Engineer: This site on the target, arsenate reductase, mixes exposed prolines and leucines with histidines and basic side chains. How can a helical minibinder cover the greasy parts while satisfying their polar neighbours?

Target sequence: MSTLTLLHNPHCPTSVHALDALQHAGHEVTVRKYLLVAERLSEAEVRSLAERLQGDPPDALIRRDKKYKELGLDADGLDIDAVVAILVEHPALLQRPILDDGTAVMIGRPRTRAAEWAQTGRVS

Starting binder: MNIKDIIIIIQDKIDDFYDKYIDKFVKNGNDTILQTLDDIITTLFTTARTIAKTGTDDDDAIKELIKLYDEAISKYIKILLA

Computed backbone of the complex, before any changes:
Amino acid sequence: MSTLTLLHNPHCPTSVHALDALQHAGHEVTVRKYLLVAERLSEAEVRSLAERLQGDPPDALIRRDKKYKELGLDADGLDIDAVVAILVEHPALLQRPILDDGTAVMIGRPRTRAAEWAQTGRVS
Amino acid sequence: MNIKDIIIIIQDKIDDFYDKYIDKFVKNGNDTILQTLDDIITTLFTTARTIAKTGTDDDDAIKELIKLYDEAISKYIKILLA
């Protein structure tokens, strides 16, 4: 059994799947619903996520959907400063789910990442 | 209606909500409404998974839950924009 924080959106099926997989494997999961004002990520917290992210470049933390393009943010290879500025201003653009074990951070996409972590007990 | 179709319908409604309104909820700090919507969508996903697990063909129950989700979104969007 291990403790980790899941940055979670209940409206996202992939985020729900990750929570289910972690709990069924017996992990103690602290859920952070980052879209709530009470649980919003600070600038320092976003920077920490980007600096500790494993397996993806920092700008993978940003959802590249229709809203992203409407904001005129159509640049690849954003540095950490830009990622932080975008996600503090637009929390809904944060990619989800995010698994954070206190040391390493991983985006739980595709769904097999969270399932694999649930079996191995580590964020790669 | 099968469970894959239900999931697609739910996802389309979530995408529509996000495209139009989530930024207003986030910027205006309305946690009570967001938490209520979270609870409704959790019930929809839980019900859909139960139907998939048990093999129950209860199309009417799921259709009614989708209707309730639509009504809740519409109500809270009106409150947000007022």

Analyst: All structures and effects here are computed predictions, with no laboratory measurement behind them. I'll label the target's residues as such; the others are the binder's.

Engineer: Take aspartate in place of Gln11, tyrosine in place of Leu34 and serine in place of Leu37.

Analyst: Gln11, on helix 1, touches target Pro13. On helix 2, Leu34 meets target Leu36 and Leu37 grazes target His11. Computed binding goes down sharply. No reliable pose emerges, so contacts cannot explain why.

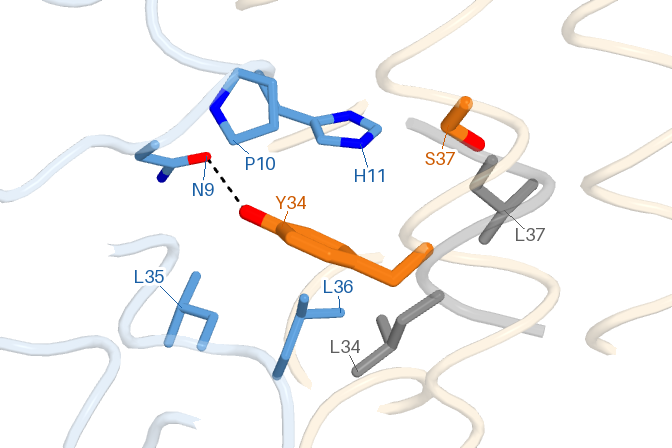
Tyrosine and serine in place of Leu34 and Leu37 near target His11 and Leu36, with old side chains gray, new ones orange and target residues blue. The close-ups each come from a single predicted structure, whose polar contacts are dashed; a bond that most other predictions lack is treated as absent in the text.

Engineer: What about glutamate in place of Ile8 and valine in place of Ile22?

Analyst: Ile8 has no steady contact, while Ile22 rests against target Ala92. The modelled interaction gets much weaker, with no dependable placement. Valine may be too short there.

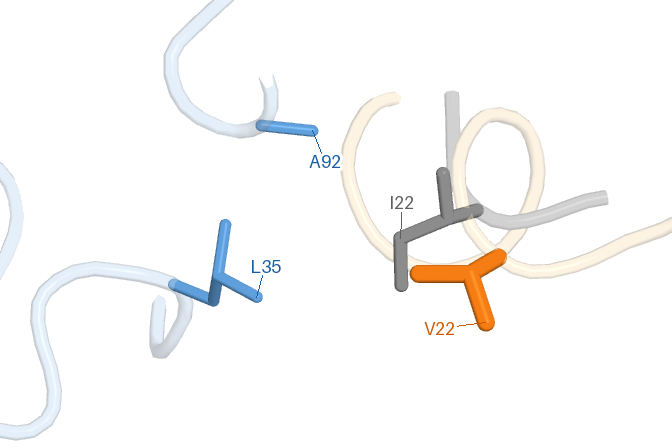
Valine in place of Ile22, near target Leu35 and Ala92.

Engineer: Alanine in place of Tyr18 and isoleucine in place of Asp31?

Analyst: Tyr18 hydrogen-bonds to target Asn9 and touches target His11. Asp31 hydrogen-bonds to the backbone of target Val37 and Ala38. Predicted binding is greatly reduced, and the pose is uncertain. Neither new side chain can hydrogen-bond, a plausible cause.

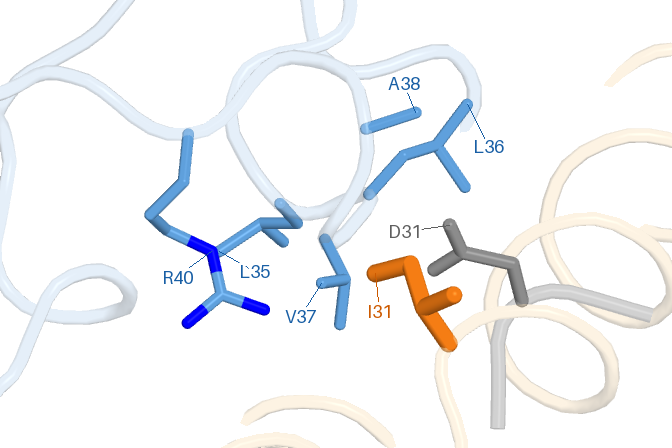
Isoleucine in place of Asp31, overlaid on the earlier pose near target Val37 and Ala38.

Engineer: Glutamate in place of Gln11, lysine in place of Asn28 and alanine in place of Ile41?

Analyst: Gln11 touches target Pro13, Asn28 nothing steadily, and Ile41 target Pro10 and His11. Computed binding goes up greatly, making this the running best. Glu11 keeps target Pro13 and Ala41 keeps target His11. Asp15 and Asp19 gain salt bridges to target Arg96 and Arg63, though Tyr18 loses its hydrogen bond. Perhaps the smaller alanine lets the helices settle differently.

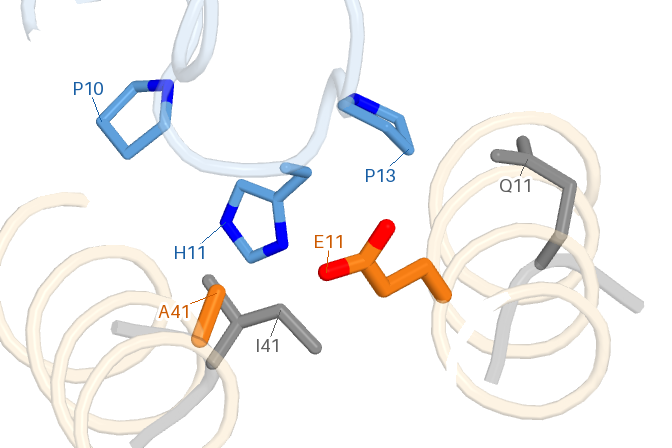
Alanine and glutamate in place of Ile41 and Gln11, near target Pro10, His11 and Pro13.

Engineer: Serine in place of Asp15, lysine in place of Tyr18 and valine in place of Leu34?

Analyst: Asp15 pairs with target Arg96, Tyr18 touches target His11 and Leu35, and Leu34 meets target Leu36. These swaps are predicted to impair binding severely. Val34 keeps its contact, but the salt bridge disappears and Lys18 approaches target Arg63, suggesting poorer charge matching.

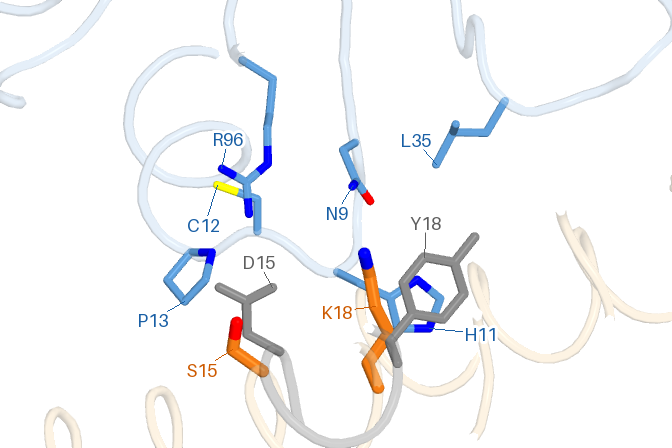
Serine and lysine in place of Asp15 and Tyr18, near target His11 and Arg96.

Engineer: Glutamate in place of Asp15, leucine in place of Asp23 and isoleucine in place of Arg49?

Analyst: The aspartates pair with target Arg96 and Lys67; Arg49 now lacks a steady partner. Predicted binding is improved, and these swaps carry forward. Glu15 keeps its bridge, Leu23 only brushes target Ala92, and Ile49 lies against target His17 and Asp20. Glu11 now bonds with target His17 and Arg111. These gains may outweigh the bridges lost at positions 19 and 23.

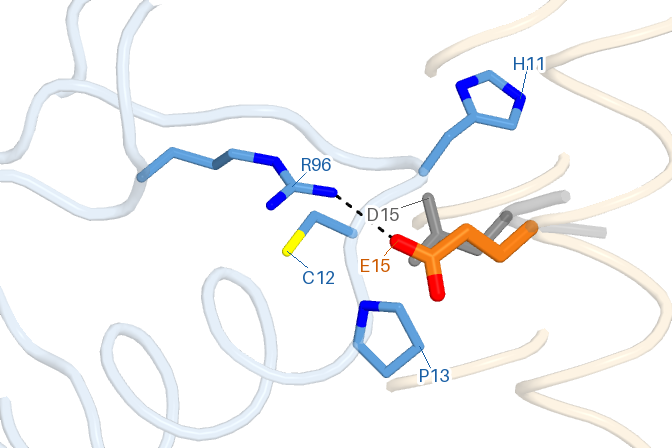
Glutamate in place of Asp15, near target Pro13 and Arg96.

Engineer: Glutamate in place of Asp31, threonine in place of Ala41 and tyrosine in place of Lys53?

Analyst: Asp31 holds the target backbone, Ala41 touches target Pro10 and His11, and Lys53 pairs with target Asp20. The modelled interaction gets far weaker, leaving no trustworthy pose. Crowding or the lost charge could be responsible.

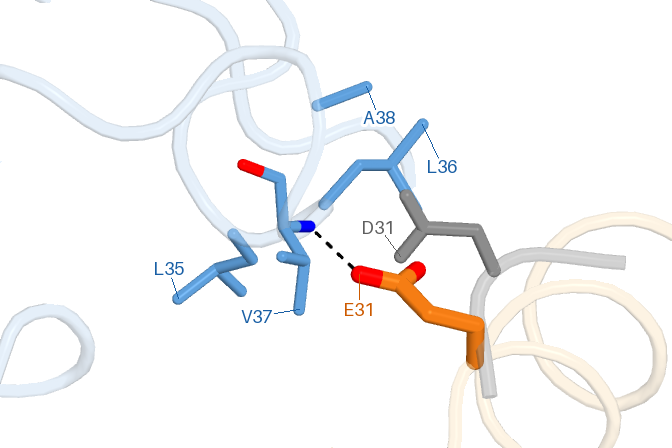
Glutamate in place of Asp31, near target Val37 and Ala38.

Engineer: Leucine in place of Ile22, asparagine in place of Gln35 and glutamate in place of Asp38?

Analyst: Ile22 touches target His11, Gln35 hydrogen-bonds to target Lys33, and Asp38 bonds with both. Computed binding goes down steeply. Leu22 keeps its contact and Asn35 shifts to target Leu36. Glu38 retains the salt bridge but loses the histidine hydrogen bond, so charge alone seems insufficient.

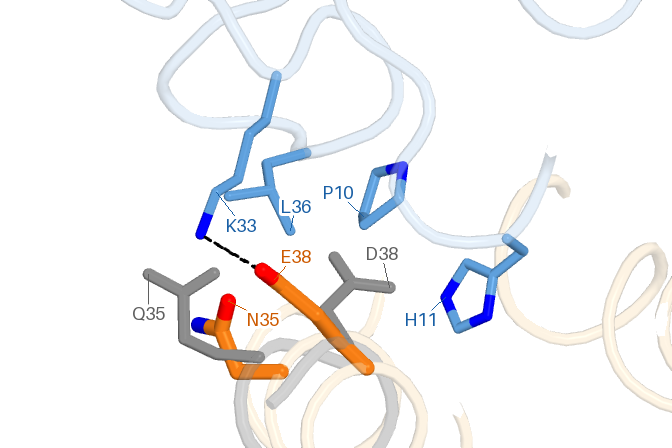
Glutamate and asparagine in place of Asp38 and Gln35, near target His11 and Lys33.

Engineer: Asparagine in place of Tyr18, tyrosine in place of Val26 and histidine in place of Gln35?

Analyst: The originals contact target His11, Leu35 and Lys33, respectively. This round is predicted to weaken binding greatly. Asn18 bonds to target Asn9, Tyr26 spreads onto target Pro91 and Ala92, and His35 keeps its bond. However, Phe45 and helix 3's Tyr76 lose target His11, which may cost more.

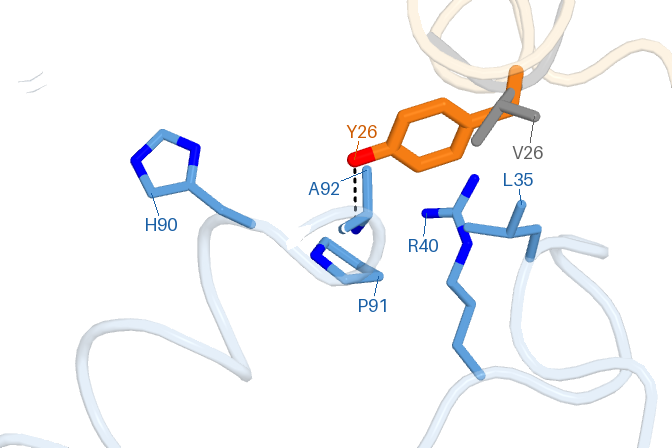
Tyrosine in place of Val26, near target Leu35, Pro91 and Ala92.

Engineer: Alanine in place of Gly29, serine in place of Asp38 and alanine in place of Ile49?

Analyst: Gly29, in a loop, skims target Val37. Asp38 links target His11 and Lys33, and Ile49 covers target His17 and Asp20. Predicted binding is sharply reduced, without a credible pose. The shorter side chains at 38 and 49 probably sacrifice a salt bridge and packing.

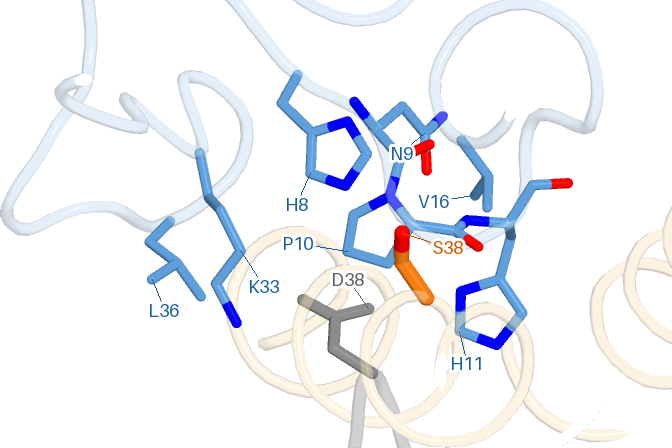
Serine in place of Asp38, overlaid on the earlier pose near target His11 and Lys33.

Engineer: Aspartate in place of Glu11 and tyrosine in place of Asp38?

Analyst: Glu11 bonds with target His17 and Arg111, Asp38 with target His11 and Lys33. Computed binding goes down. Both replacements still touch the target, but all those polar bonds vanish. Aspartate presumably lacks the reach.

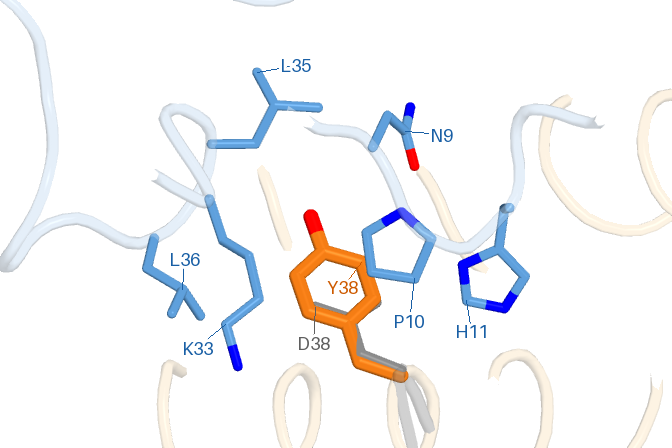
Tyrosine in place of Asp38, near target His11, Lys33 and Leu36.

Engineer: Tryptophan in place of Asp31, tyrosine in place of Leu34 and leucine in place of Phe45?

Analyst: Asp31 and Leu34 meet the loop around target Leu36; Phe45 touches target His11 and Val16. The modelled interaction gets much weaker, and placement is unreliable. The aromatics may overcrowd that loop.

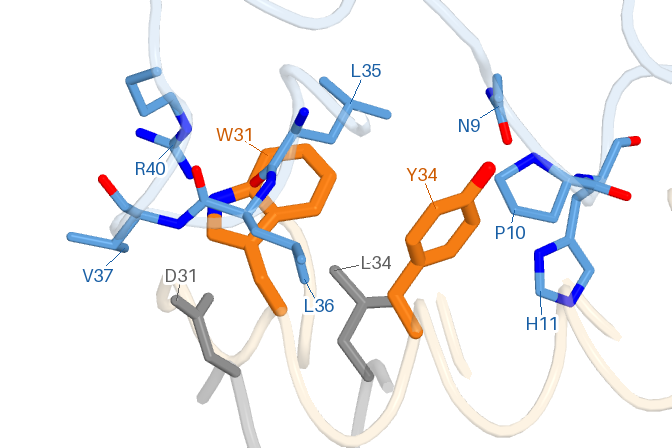
Tryptophan and tyrosine in place of Asp31 and Leu34, overlaid on the earlier pose near target Leu36.

Engineer: Asparagine in place of Asp31 and serine in place of Thr42?

Analyst: Asp31 bonds to the target backbone, while Thr42 hardly reaches target Pro10. The pair is predicted to impair binding heavily, with no settled pose. Backbone NH groups may prefer a carboxylate to a neutral amide.

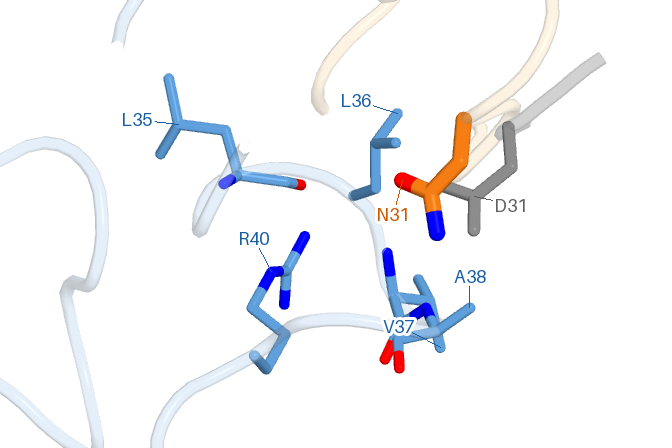
Asparagine in place of Asp31, overlaid on the earlier pose near target Val37 and Ala38.

Engineer: Isoleucine in place of Glu11, aspartate in place of Glu15 and threonine in place of Ile49?

Analyst: The glutamates pair with target Arg111 and Arg96; Ile49 covers target His17 and Asp20. Predicted binding is much reduced. Ile11 and Asp15 touch target Pro13 without salt bridges, and Thr49 loses steady contact. Asp15 makes its bridge in an earlier design, so context probably matters.

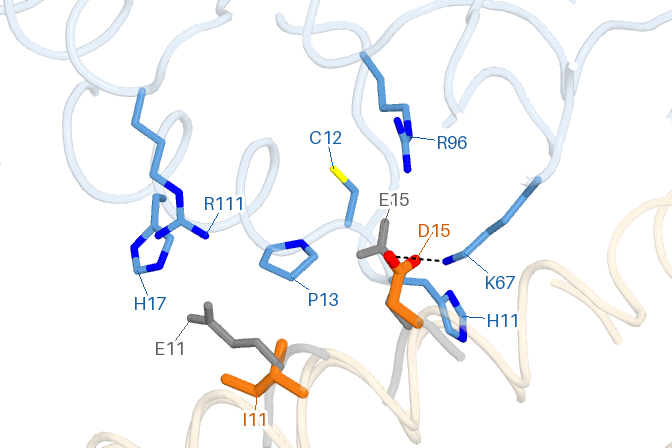
Aspartate and isoleucine in place of Glu15 and Glu11, near target Arg96 and Arg111.

Engineer: Arginine in place of Glu11, leucine in place of Glu15 and serine in place of Asp38?

Analyst: These acids pair with target Arg111, Arg96 and Lys33. Computed binding goes down drastically, and no clear pose remains. Lost attraction and added repulsion are likely causes.

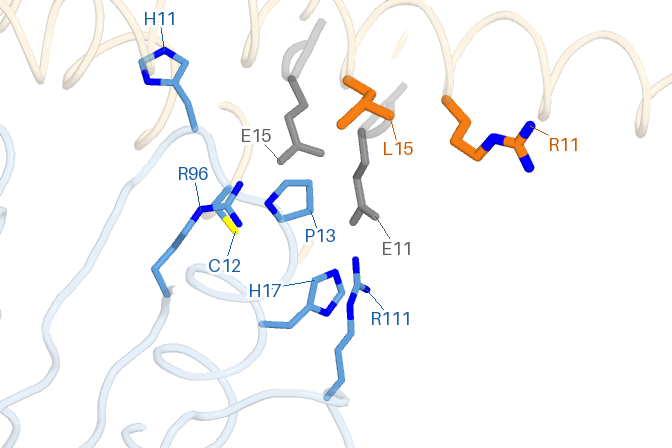
Arginine and leucine in place of Glu11 and Glu15, overlaid on the earlier pose near target Arg96 and Arg111.

Engineer: Glutamate in place of Lys27 and isoleucine in place of Phe45?

Analyst: Lys27 sits near the like-charged target Lys67; Phe45 touches target His11 and Val16. The modelled interaction gets stronger, giving a new running best. Glu27 bridges to target Lys67, and Ile45 settles against target Pro13 and Val16. Turning repulsion into attraction plausibly helps, though either swap could contribute.

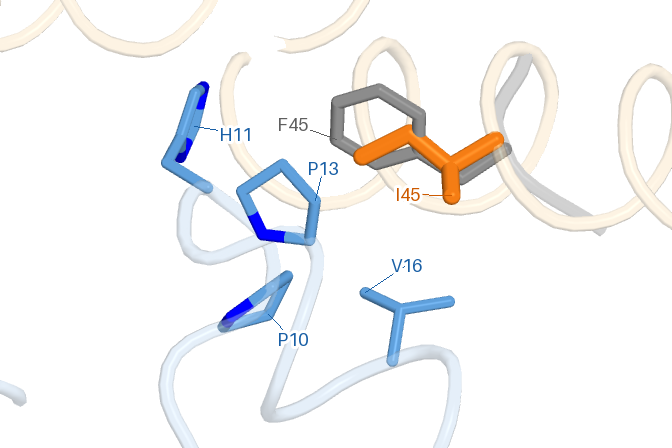
Isoleucine in place of Phe45, near target Pro13 and Val16.

Engineer: Phenylalanine in place of Asp38, tyrosine in place of Ile45 and histidine in place of Lys53?

Analyst: Asp38 and Lys53 pair with target Lys33 and Asp20; Ile45 touches target Pro13 and Val16. This round is predicted to weaken binding severely. Phe38 packs broadly and Tyr45 keeps its neighbours, but both bridges go, along with Glu15's. Extra packing apparently cannot compensate.

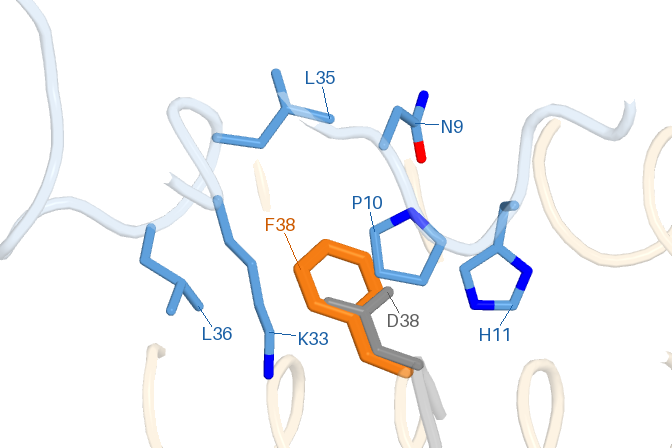
Phenylalanine in place of Asp38, near target His11 and Lys33.

Engineer: Tryptophan in place of Ile14, and phenylalanine in place of both Glu15 and Val26?

Analyst: Ile14 grazes target His11, Glu15 pairs with target Arg96, and Val26 touches target Leu35. Predicted binding is greatly reduced. Each aromatic contacts target His11, while Ile22 and Leu37 lose it. That displacement and the missing salt bridge may explain the drop.

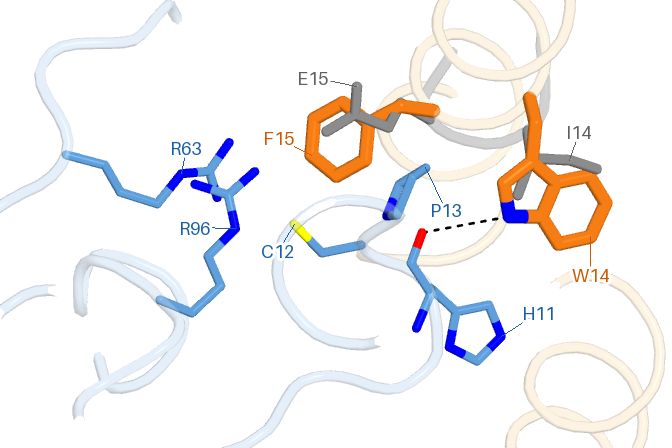
Phenylalanine and tryptophan in place of Glu15 and Ile14, near target His11 and Arg96.

Engineer: Which design leads overall?

Analyst: The one that adds Glu27 and Ile45, with predicted binding far above the start: MNIKDIIIIIEDKIEDFYDKYILKFVEKGNDTILQTLDDIATTLITTAITIAKTGTDDDDAIKELIKLYDEAISKYIKILLA

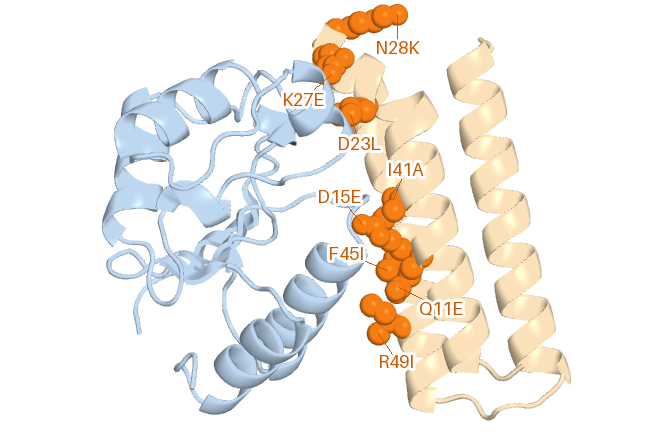
The final complex, target pale blue and binder pale orange, with side chains changed from the start as orange spheres.

Engineer: What does this target want?

Analyst: The swaps come in groups, so individual roles are inferred. On helix 1, the predictions favor glutamates at 11, 15 and 27, facing target Arg111, Arg96 and Lys67. On helix 2, they favor Asp31 against the target backbone, Asp38 between target His11 and Lys33, and Lys53 opposite target Asp20.

For packing, they favor Tyr18, Ile22 and a small Ala41 around target His11, Val26 and Leu34 against target Leu35, and isoleucines at 45 and 49 along the target helix. They argue against adding aromatic bulk at the expense of polar bonds, putting positive charges beside the target's basic residues, or altering the length or charge of Asp31 and Asp38.